Interviewer: The starting design is a 71-residue minibinder against a TfoX N-terminal domain-containing protein.

Starting binder: QSFVAGLAEIARDGTEEEAVDFLRNVGGVYFENFKARQSPAAVARLRRELAEILKNQPEAVRRMFERVFGQ

Target: MWDAKLKVYDELVAKCTRFKRKGKTVPYTSANGYMFSLLNKAGEIGIRFSKEVQEKYISEFNSGLYKSHNAIMKGYVLIPDEMLKNLNNVAKYLDESYDHVMSLEPK

The predicted pose of the binder on its target:
């Protein structure tokens, strides 16, 4: 179960050229000092956006808030399993998330 | 898996970069929520537990811990 979820996450990240998957125990991506995607222990993928875009995508994806280690992750959208059937499409959202965090003040 | 258990796993099996990023990004959100719901005594106990988990970590990790949790 977990290994299959990790494989999907790694395939997703590999479709993007501007960043790589980090972490040995907590798989994630980060840029400009911000994490912007994670694979949680439940095998769920979350992607970070601005507040307004998060609200839009939660509605559009028919999804919800994203949690990792019992914390609601601000700006993250839970990516439904149905969307993960088309990783090329999800990769576009992951690229958008990267652009978002690169627009923020570096930390 | 709880934040504390996750950090302990990273301390054992993770990288320095992973620990720093986890503290900065996940730790910050966790601590804000914890402080809003818990007594000052519980906050002090949490900080002691986390410090013990991280005591043998590289300086960069321990500094990030103090930045996020050591206010």

How does the binder sit?

Designer: Mostly on its first two helices. Its Glu18 hydrogen-bonds to the backbone of target loop residues Lys24, Thr25 and Val26, while its Glu9 and Glu17 form salt bridges with target Lys41 and Lys22. Binder Asp21 and Asn25 reach the target's strands at Tyr28 and Met35, and binder Gln1 and Phe22 meet target His69. All structures and binding changes here are computed by a model, not measured.

Interviewer: What happens with binder Gly14 to Thr plus Phe22 to Tyr?

Designer: Gly14 grazes target Lys24 and Thr25, and Phe22 rests against target Val26 and His69. The mutant ranks lower than the start, which remains our reference, the best design so far. No reliable pose emerges. The added hydroxyl may fit poorly, or the loop may need glycine's flexibility.

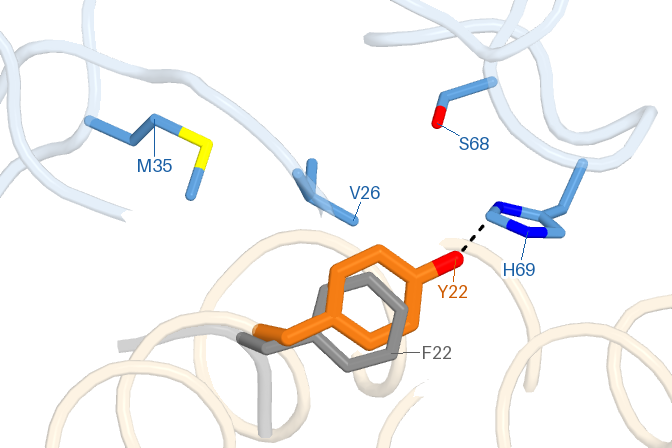
Binder Phe22 to Tyr near target Val26 and His69, with the old side chain gray, the new one orange and target residues blue. The close-ups each come from a single predicted structure, whose polar contacts are dashed; the discussion ignores those that don't recur across predictions.

Interviewer: And Gln1 to Leu with Glu18 to Val?

Designer: Gln1 touches target Lys41 and hydrogen-bonds to target His69, while Glu18 holds the target's Lys24 to Val26 backbone. Predicted binding is greatly reduced, and the binder's placement is uncertain. Neither new side chain can form hydrogen bonds, which plausibly explains the loss.

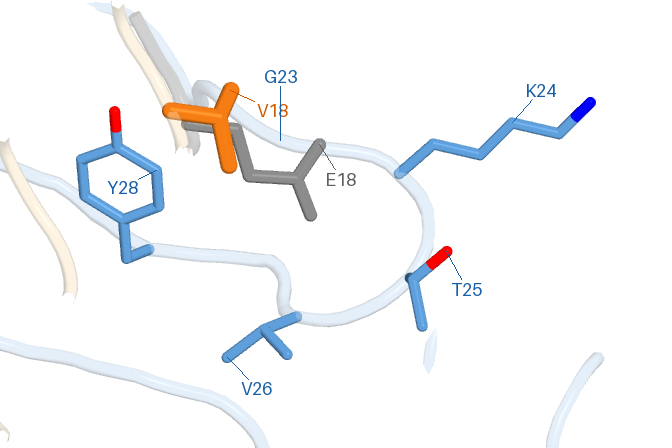
Binder Glu18 to Val beside target Lys24, Thr25 and Val26.

Interviewer: What about Gln1 to Glu and Glu18 to Asn?

Designer: The same bonds to target His69 and the target's Lys24 loop are at stake, and this mutant underperforms in silico. Binder Glu1 hydrogen-bonds to target Asn70, while binder Asn18 only brushes target Tyr28. Polarity alone seems insufficient: asparagine lacks glutamate's reach and the charge that suits backbone NH groups.

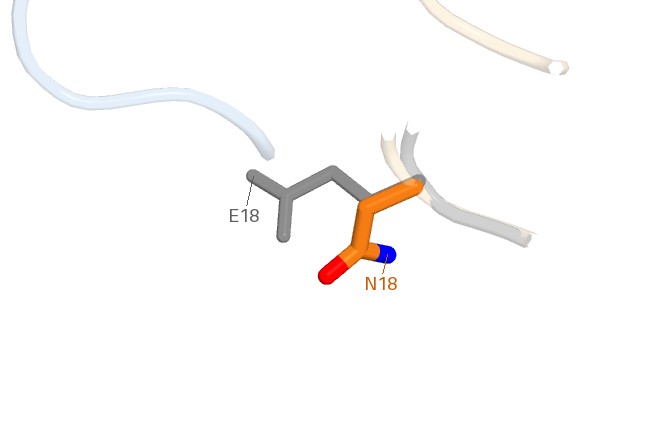
Binder Glu18 to Asn, with the old binder overlaid on the new pose and no target residue close enough to draw.

Interviewer: How does Asp13 to Lys fare?

Designer: Asp13 sits at the fringe of target Lys24 and Thr25. Predicted binding is essentially unchanged. The lysine leans on target Thr25, but charge at this edge position appears to matter little.

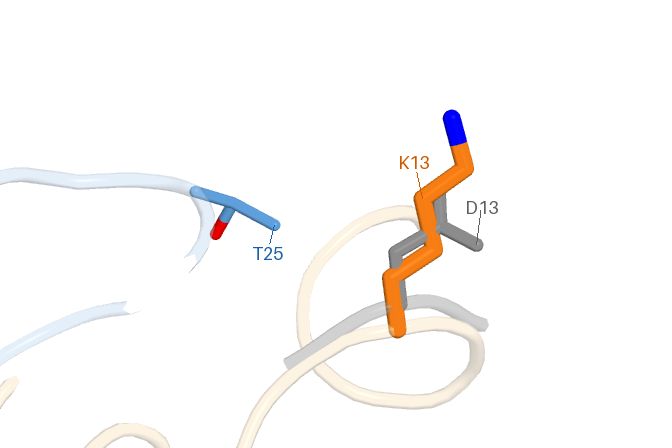
Binder Asp13 to Lys beside target Thr25.

Interviewer: And Ser2 to Thr together with Phe3 to Gln?

Designer: Both old residues skim target His69, and Ser2 also skims target Asn70. The mutant ranks about level with the reference. Binder Gln3 settles against target His69 and Ala71, but binder Gln1 and Phe22 lose that histidine, so gains and losses may cancel.

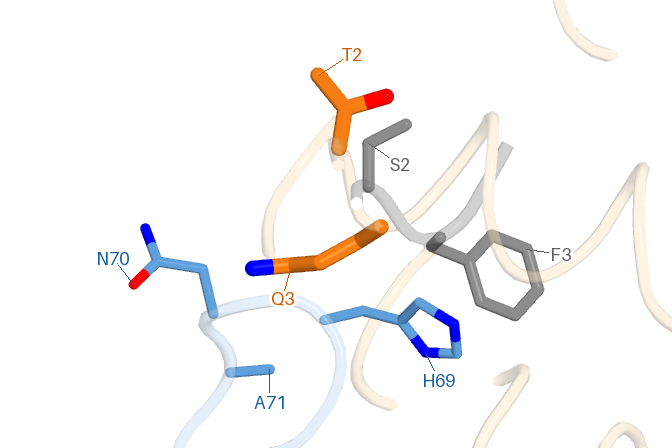
Binder Ser2 to Thr and Phe3 to Gln near target His69, Asn70 and Ala71.

Interviewer: What does Val29 to Asp do?

Designer: Val29, on the second helix, makes only glancing contact with target Ala71 and Ile72. The substitution is expected to enhance affinity, and this mutant becomes the reference. Asp29 hydrogen-bonds to the backbone of target Lys74. Elsewhere, binder Phe3 gains a backbone-to-backbone bond with target His69, and binder Asn25 and Val26 meet target Tyr34 and Met35, respectively. A carboxylate probably anchors a loop whose backbone valine's side chain cannot engage.

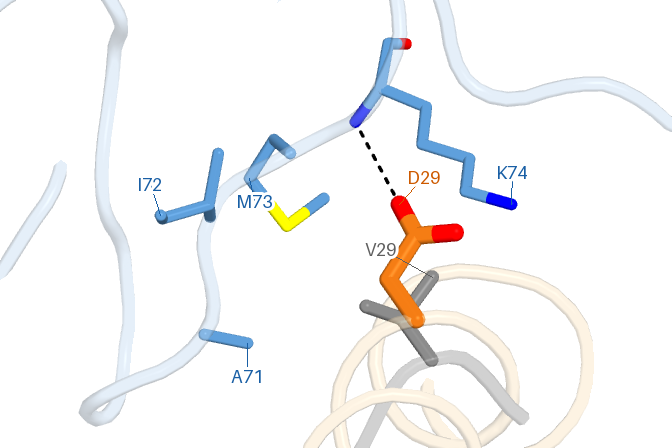
Binder Val29 to Asp beside target Ala71, Ile72, Met73 and Lys74.

Interviewer: With Asp29 carried forward, what about Glu18 to Asp and Tyr30 to Trp?

Designer: Glu18 still grips the target's Lys24 loop, and Tyr30 lies against target Ala71. The pair is computed to be strongly unfavorable, with no trustworthy pose. Aspartate keeps the charge but may be one carbon too short, and the bulkier tryptophan could also be responsible.

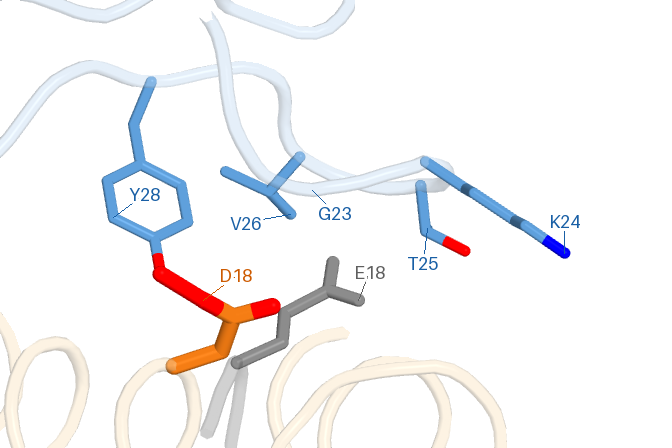
Binder Glu18 to Asp beside target Lys24, Thr25 and Val26.

Interviewer: And Phe3 to Leu with Phe22 to Glu?

Designer: Phe3 has its backbone bond to target His69, and Phe22 contacts target Val26 and His69. This mutant ranks far lower. The binder shifts, Leu3 scarcely reaches that histidine, and Glu22 bonds to the target backbone that binder Glu18 holds in the reference. A second carboxylate may compete for that site and pull the helix out of register.

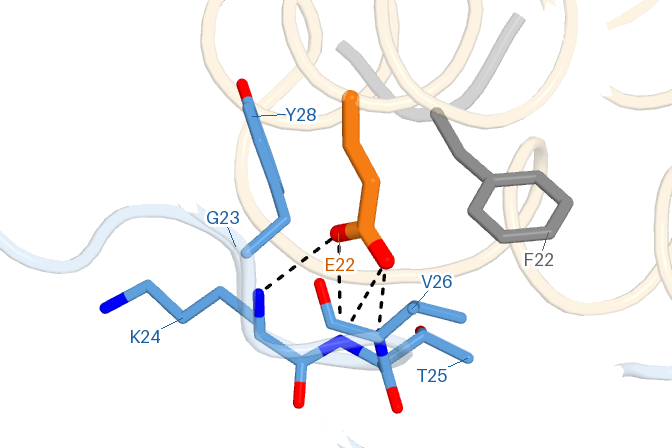
Binder Phe22 to Glu near target Lys24, Thr25 and Val26, with the old binder overlaid on the new pose.

Interviewer: How about Thr15 to Gln plus Asp21 to Phe?

Designer: Thr15, in a loop, touches target Lys24, and Asp21 hydrogen-bonds to target Tyr28. Predicted binding is reduced. Phe21 spreads over target Tyr28, Ser30, Gly33 and Tyr34, but the hydrogen bond is gone, Gln15 makes little contact, and binder Arg24 leaves target Lys107. Covering more surface apparently fails to repay those losses.

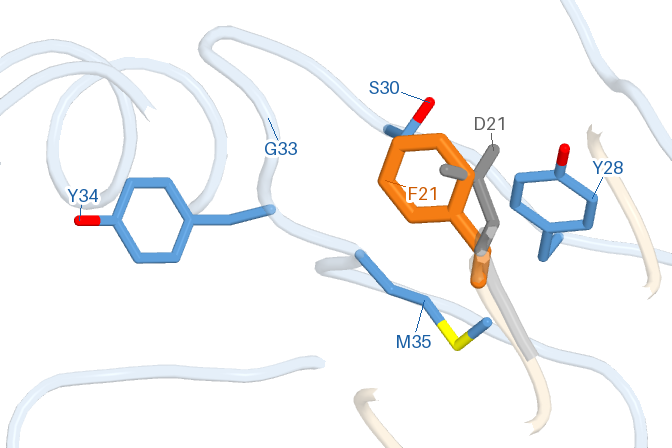
Binder Asp21 to Phe against target Tyr28, Ser30, Gly33 and Tyr34.

Interviewer: What about Thr15 to Asp alone?

Designer: Thr15 rests on target Lys24, and the substitution is computed to be about neutral. Aspartate keeps that contact without forming a salt bridge, which may be why the opposite charges bring no gain.

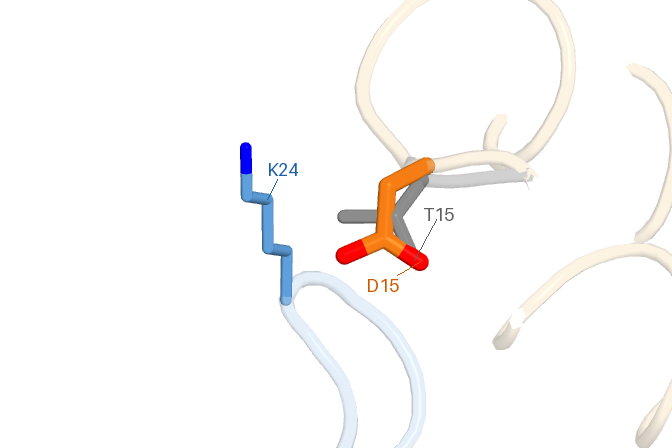
Binder Thr15 to Asp beside target Lys24.

Interviewer: And Thr15 to Asp combined with Val26 to Ile?

Designer: Binder Thr15 touches target Lys24, and binder Val26 sits against target Met35 and Met73. The ranking hardly moves. Asp15 keeps the lysine contact, while Ile26 additionally reaches target Leu38 and His69. This largely nonpolar patch seems to accept the extra carbon without rewarding it.

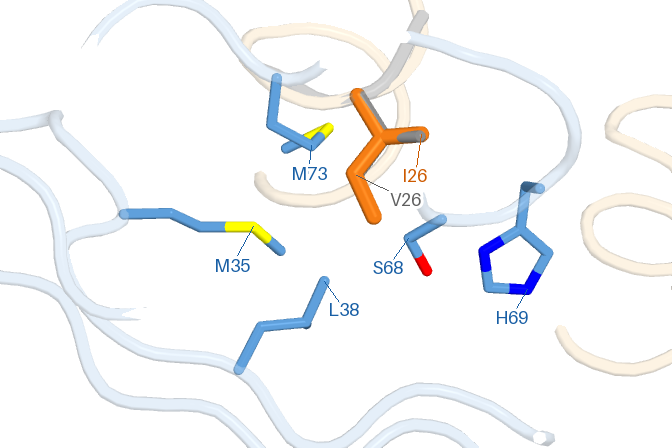
Binder Val26 to Ile among target Met35, Leu38, His69 and Met73.

Interviewer: What comes of Glu49 to Arg?

Designer: Glu49, on the third helix, has no persistent contact with the target. Predicted binding stays about the same. Arginine finds no partner either, so the charge reversal is probably too remote to matter.

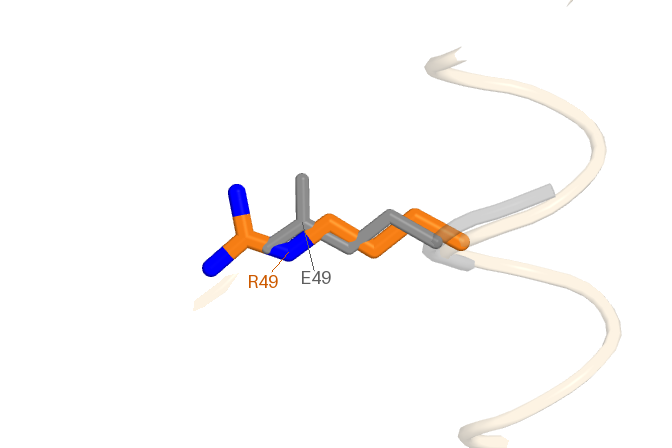
Binder Glu49 to Arg, with no target residue close enough to draw.

Interviewer: And Glu18 to Val with Asn33 to Leu?

Designer: Glu18 bonds to the target's Lys24 loop, while Asn33 just brushes target Ile72. The pair is expected to reduce affinity. In a shifted pose, Val18 lies on target Tyr28 and Met35, Leu33 has no lasting contact, and binder Gln1 and Phe3 lose their bonds to target His69. Binder Asp29 gains a salt bridge to target Lys74, apparently too little to compensate.

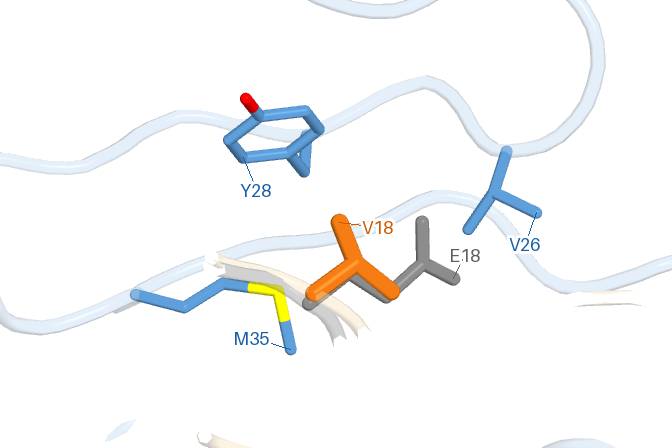
Binder Glu18 to Val near target Val26, Tyr28 and Met35, with the old binder overlaid on the new pose.

Interviewer: How does Glu9 to Asp compare?

Designer: Glu9, on the first helix, touches target Thr25 and pairs with target Lys41. The mutant performs much like the reference in silico. The shorter Asp9 loses the salt bridge and only grazes the threonine, suggesting that the bridge contributes little, as is common for exposed ion pairs.

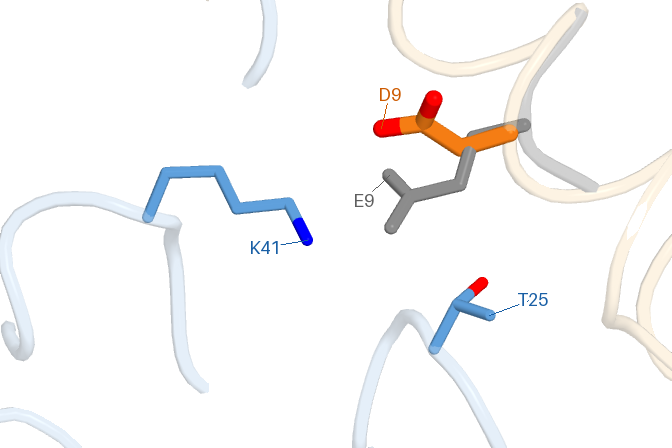
Binder Glu9 to Asp near target Thr25 and Lys41.

Interviewer: What about Gly28 to Pro and Asn33 to Gln?

Designer: Both are on the second helix, where Gly28 has no stable target contact and Asn33 skims target Ile72. Predicted binding is greatly improved, making this the new reference. Gln33 rests on target Ile72 and hydrogen-bonds to its backbone. Binder Tyr30 gains contact with target Asn70, while binder Phe22 loses target Val26. Glutamine's extra reach may secure the loop, and Pro28, though off the interface, may stiffen or bend the helix. Their contributions cannot be separated.

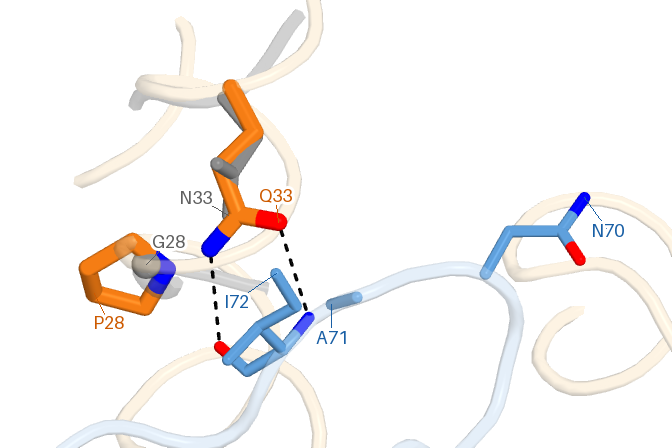
Binder Gly28 to Pro and Asn33 to Gln, with target Asn70, Ala71 and Ile72.

Interviewer: The reference now carries Pro28, Asp29 and Gln33. What happens with Asp29 to Ala and Leu50 to Val?

Designer: Asp29 bonds to the backbone of target Lys74, whereas Leu50, on the third helix, is off the interface. The mutant underperforms badly in silico. Ala29 merely grazes target Ala71 and Ile72, and Val50 finds no partner. Losing the hydrogen bond is the likely cause, given the earlier gain from aspartate, though Val50 could disturb the binder's own packing.

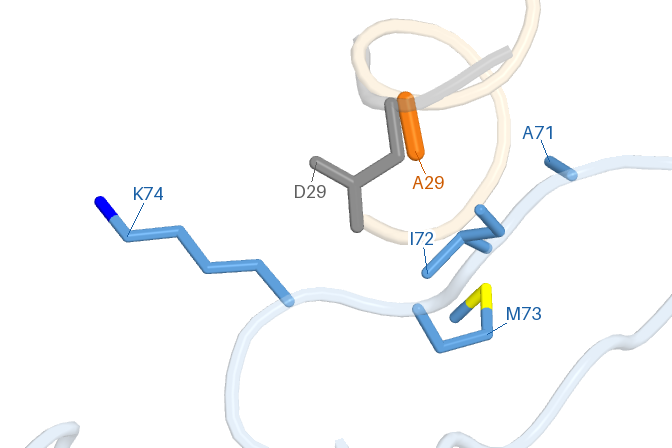
Binder Asp29 to Ala beside target Ala71, Ile72, Met73 and Lys74.

Interviewer: And Phe22 to Ser with Asp29 to Glu?

Designer: Phe22 leans on target His69, and Asp29 holds the target's Lys74 backbone. This mutant ranks lower. Glu29 still touches the lysine but loses the hydrogen bond, and Ser22 has only faint contact with target Met35. Glutamate may be too long here, although removing the aromatic ring may also cost something.

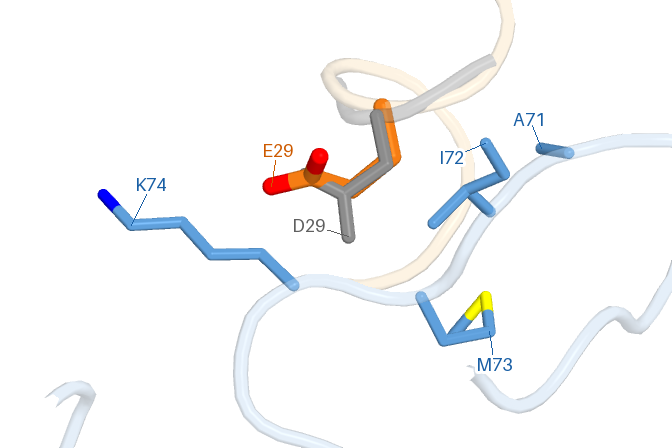
Binder Asp29 to Glu beside target Ala71, Ile72, Met73 and Lys74.

Interviewer: What about Gln1 to Ser plus Tyr30 to Trp?

Designer: Gln1 contacts target Lys41 and bonds to target His69, while Tyr30 lies across target Asn70 and Ala71. The combination is computed to be unfavorable. Ser1 loses steady contact, Trp30 keeps only target Ala71, and binder Phe3 loses its backbone bond to target His69. Either substitution could loosen the hold on this loop.

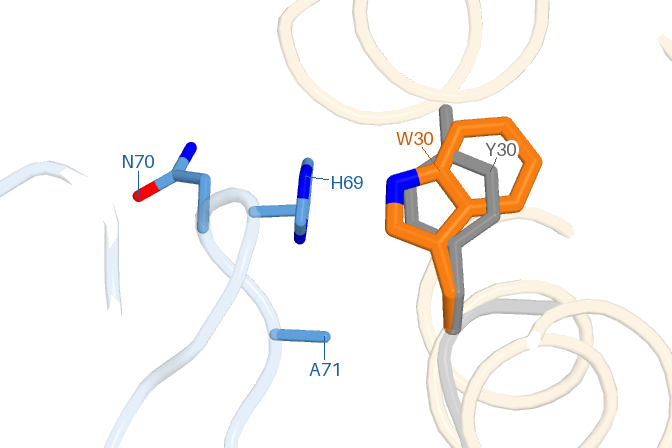
Binder Tyr30 to Trp near target His69, Asn70 and Ala71.

Interviewer: Which design is best overall?

Designer: The one carrying Gly28 to Pro, Val29 to Asp and Asn33 to Gln. It ranks far higher than the start, and its interface is confidently predicted.

Final binder: QSFVAGLAEIARDGTEEEAVDFLRNVGPDYFEQFKARQSPAAVARLRRELAEILKNQPEAVRRMFERVFGQ

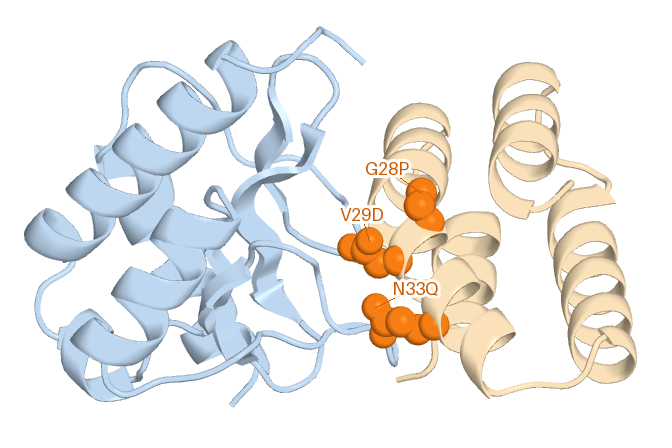
The whole final complex, with the target pale blue, the binder pale orange and the side chains that differ from the start as orange spheres.

Interviewer: So what does this target want from a binder?

Designer: The predictions favor a helix whose side chains hydrogen-bond to the backbone of two target loops, each with a suitable reach. At one end, binder Glu18 holds target Lys24, Thr25 and Val26. At the other, binder Asp29 holds target Lys74, and binder Gln33, accompanied by Pro28, holds target Ile72. Only Asp29's benefit is seen in isolation.

Between those ends, the favored binder keeps Asp21 bonded to target Tyr28, Phe22 against target His69, and valine or isoleucine at position 26 against target Met35 and Met73. It also keeps Gln1 and Tyr30 along the target's His69 loop. Binder positions 2, 3, 9, 13, 15 and 49 each tolerate some change.

The predictions argue against shortening or neutralizing binder Glu18, replacing Phe22 with something more polar, changing the length of Asp29, or placing phenylalanine at 21 or tryptophan at 30, though these warnings rest on paired substitutions. Extra contact or an added charge does not by itself improve predicted binding, while the gains coincide with new hydrogen bonds to the target's backbone.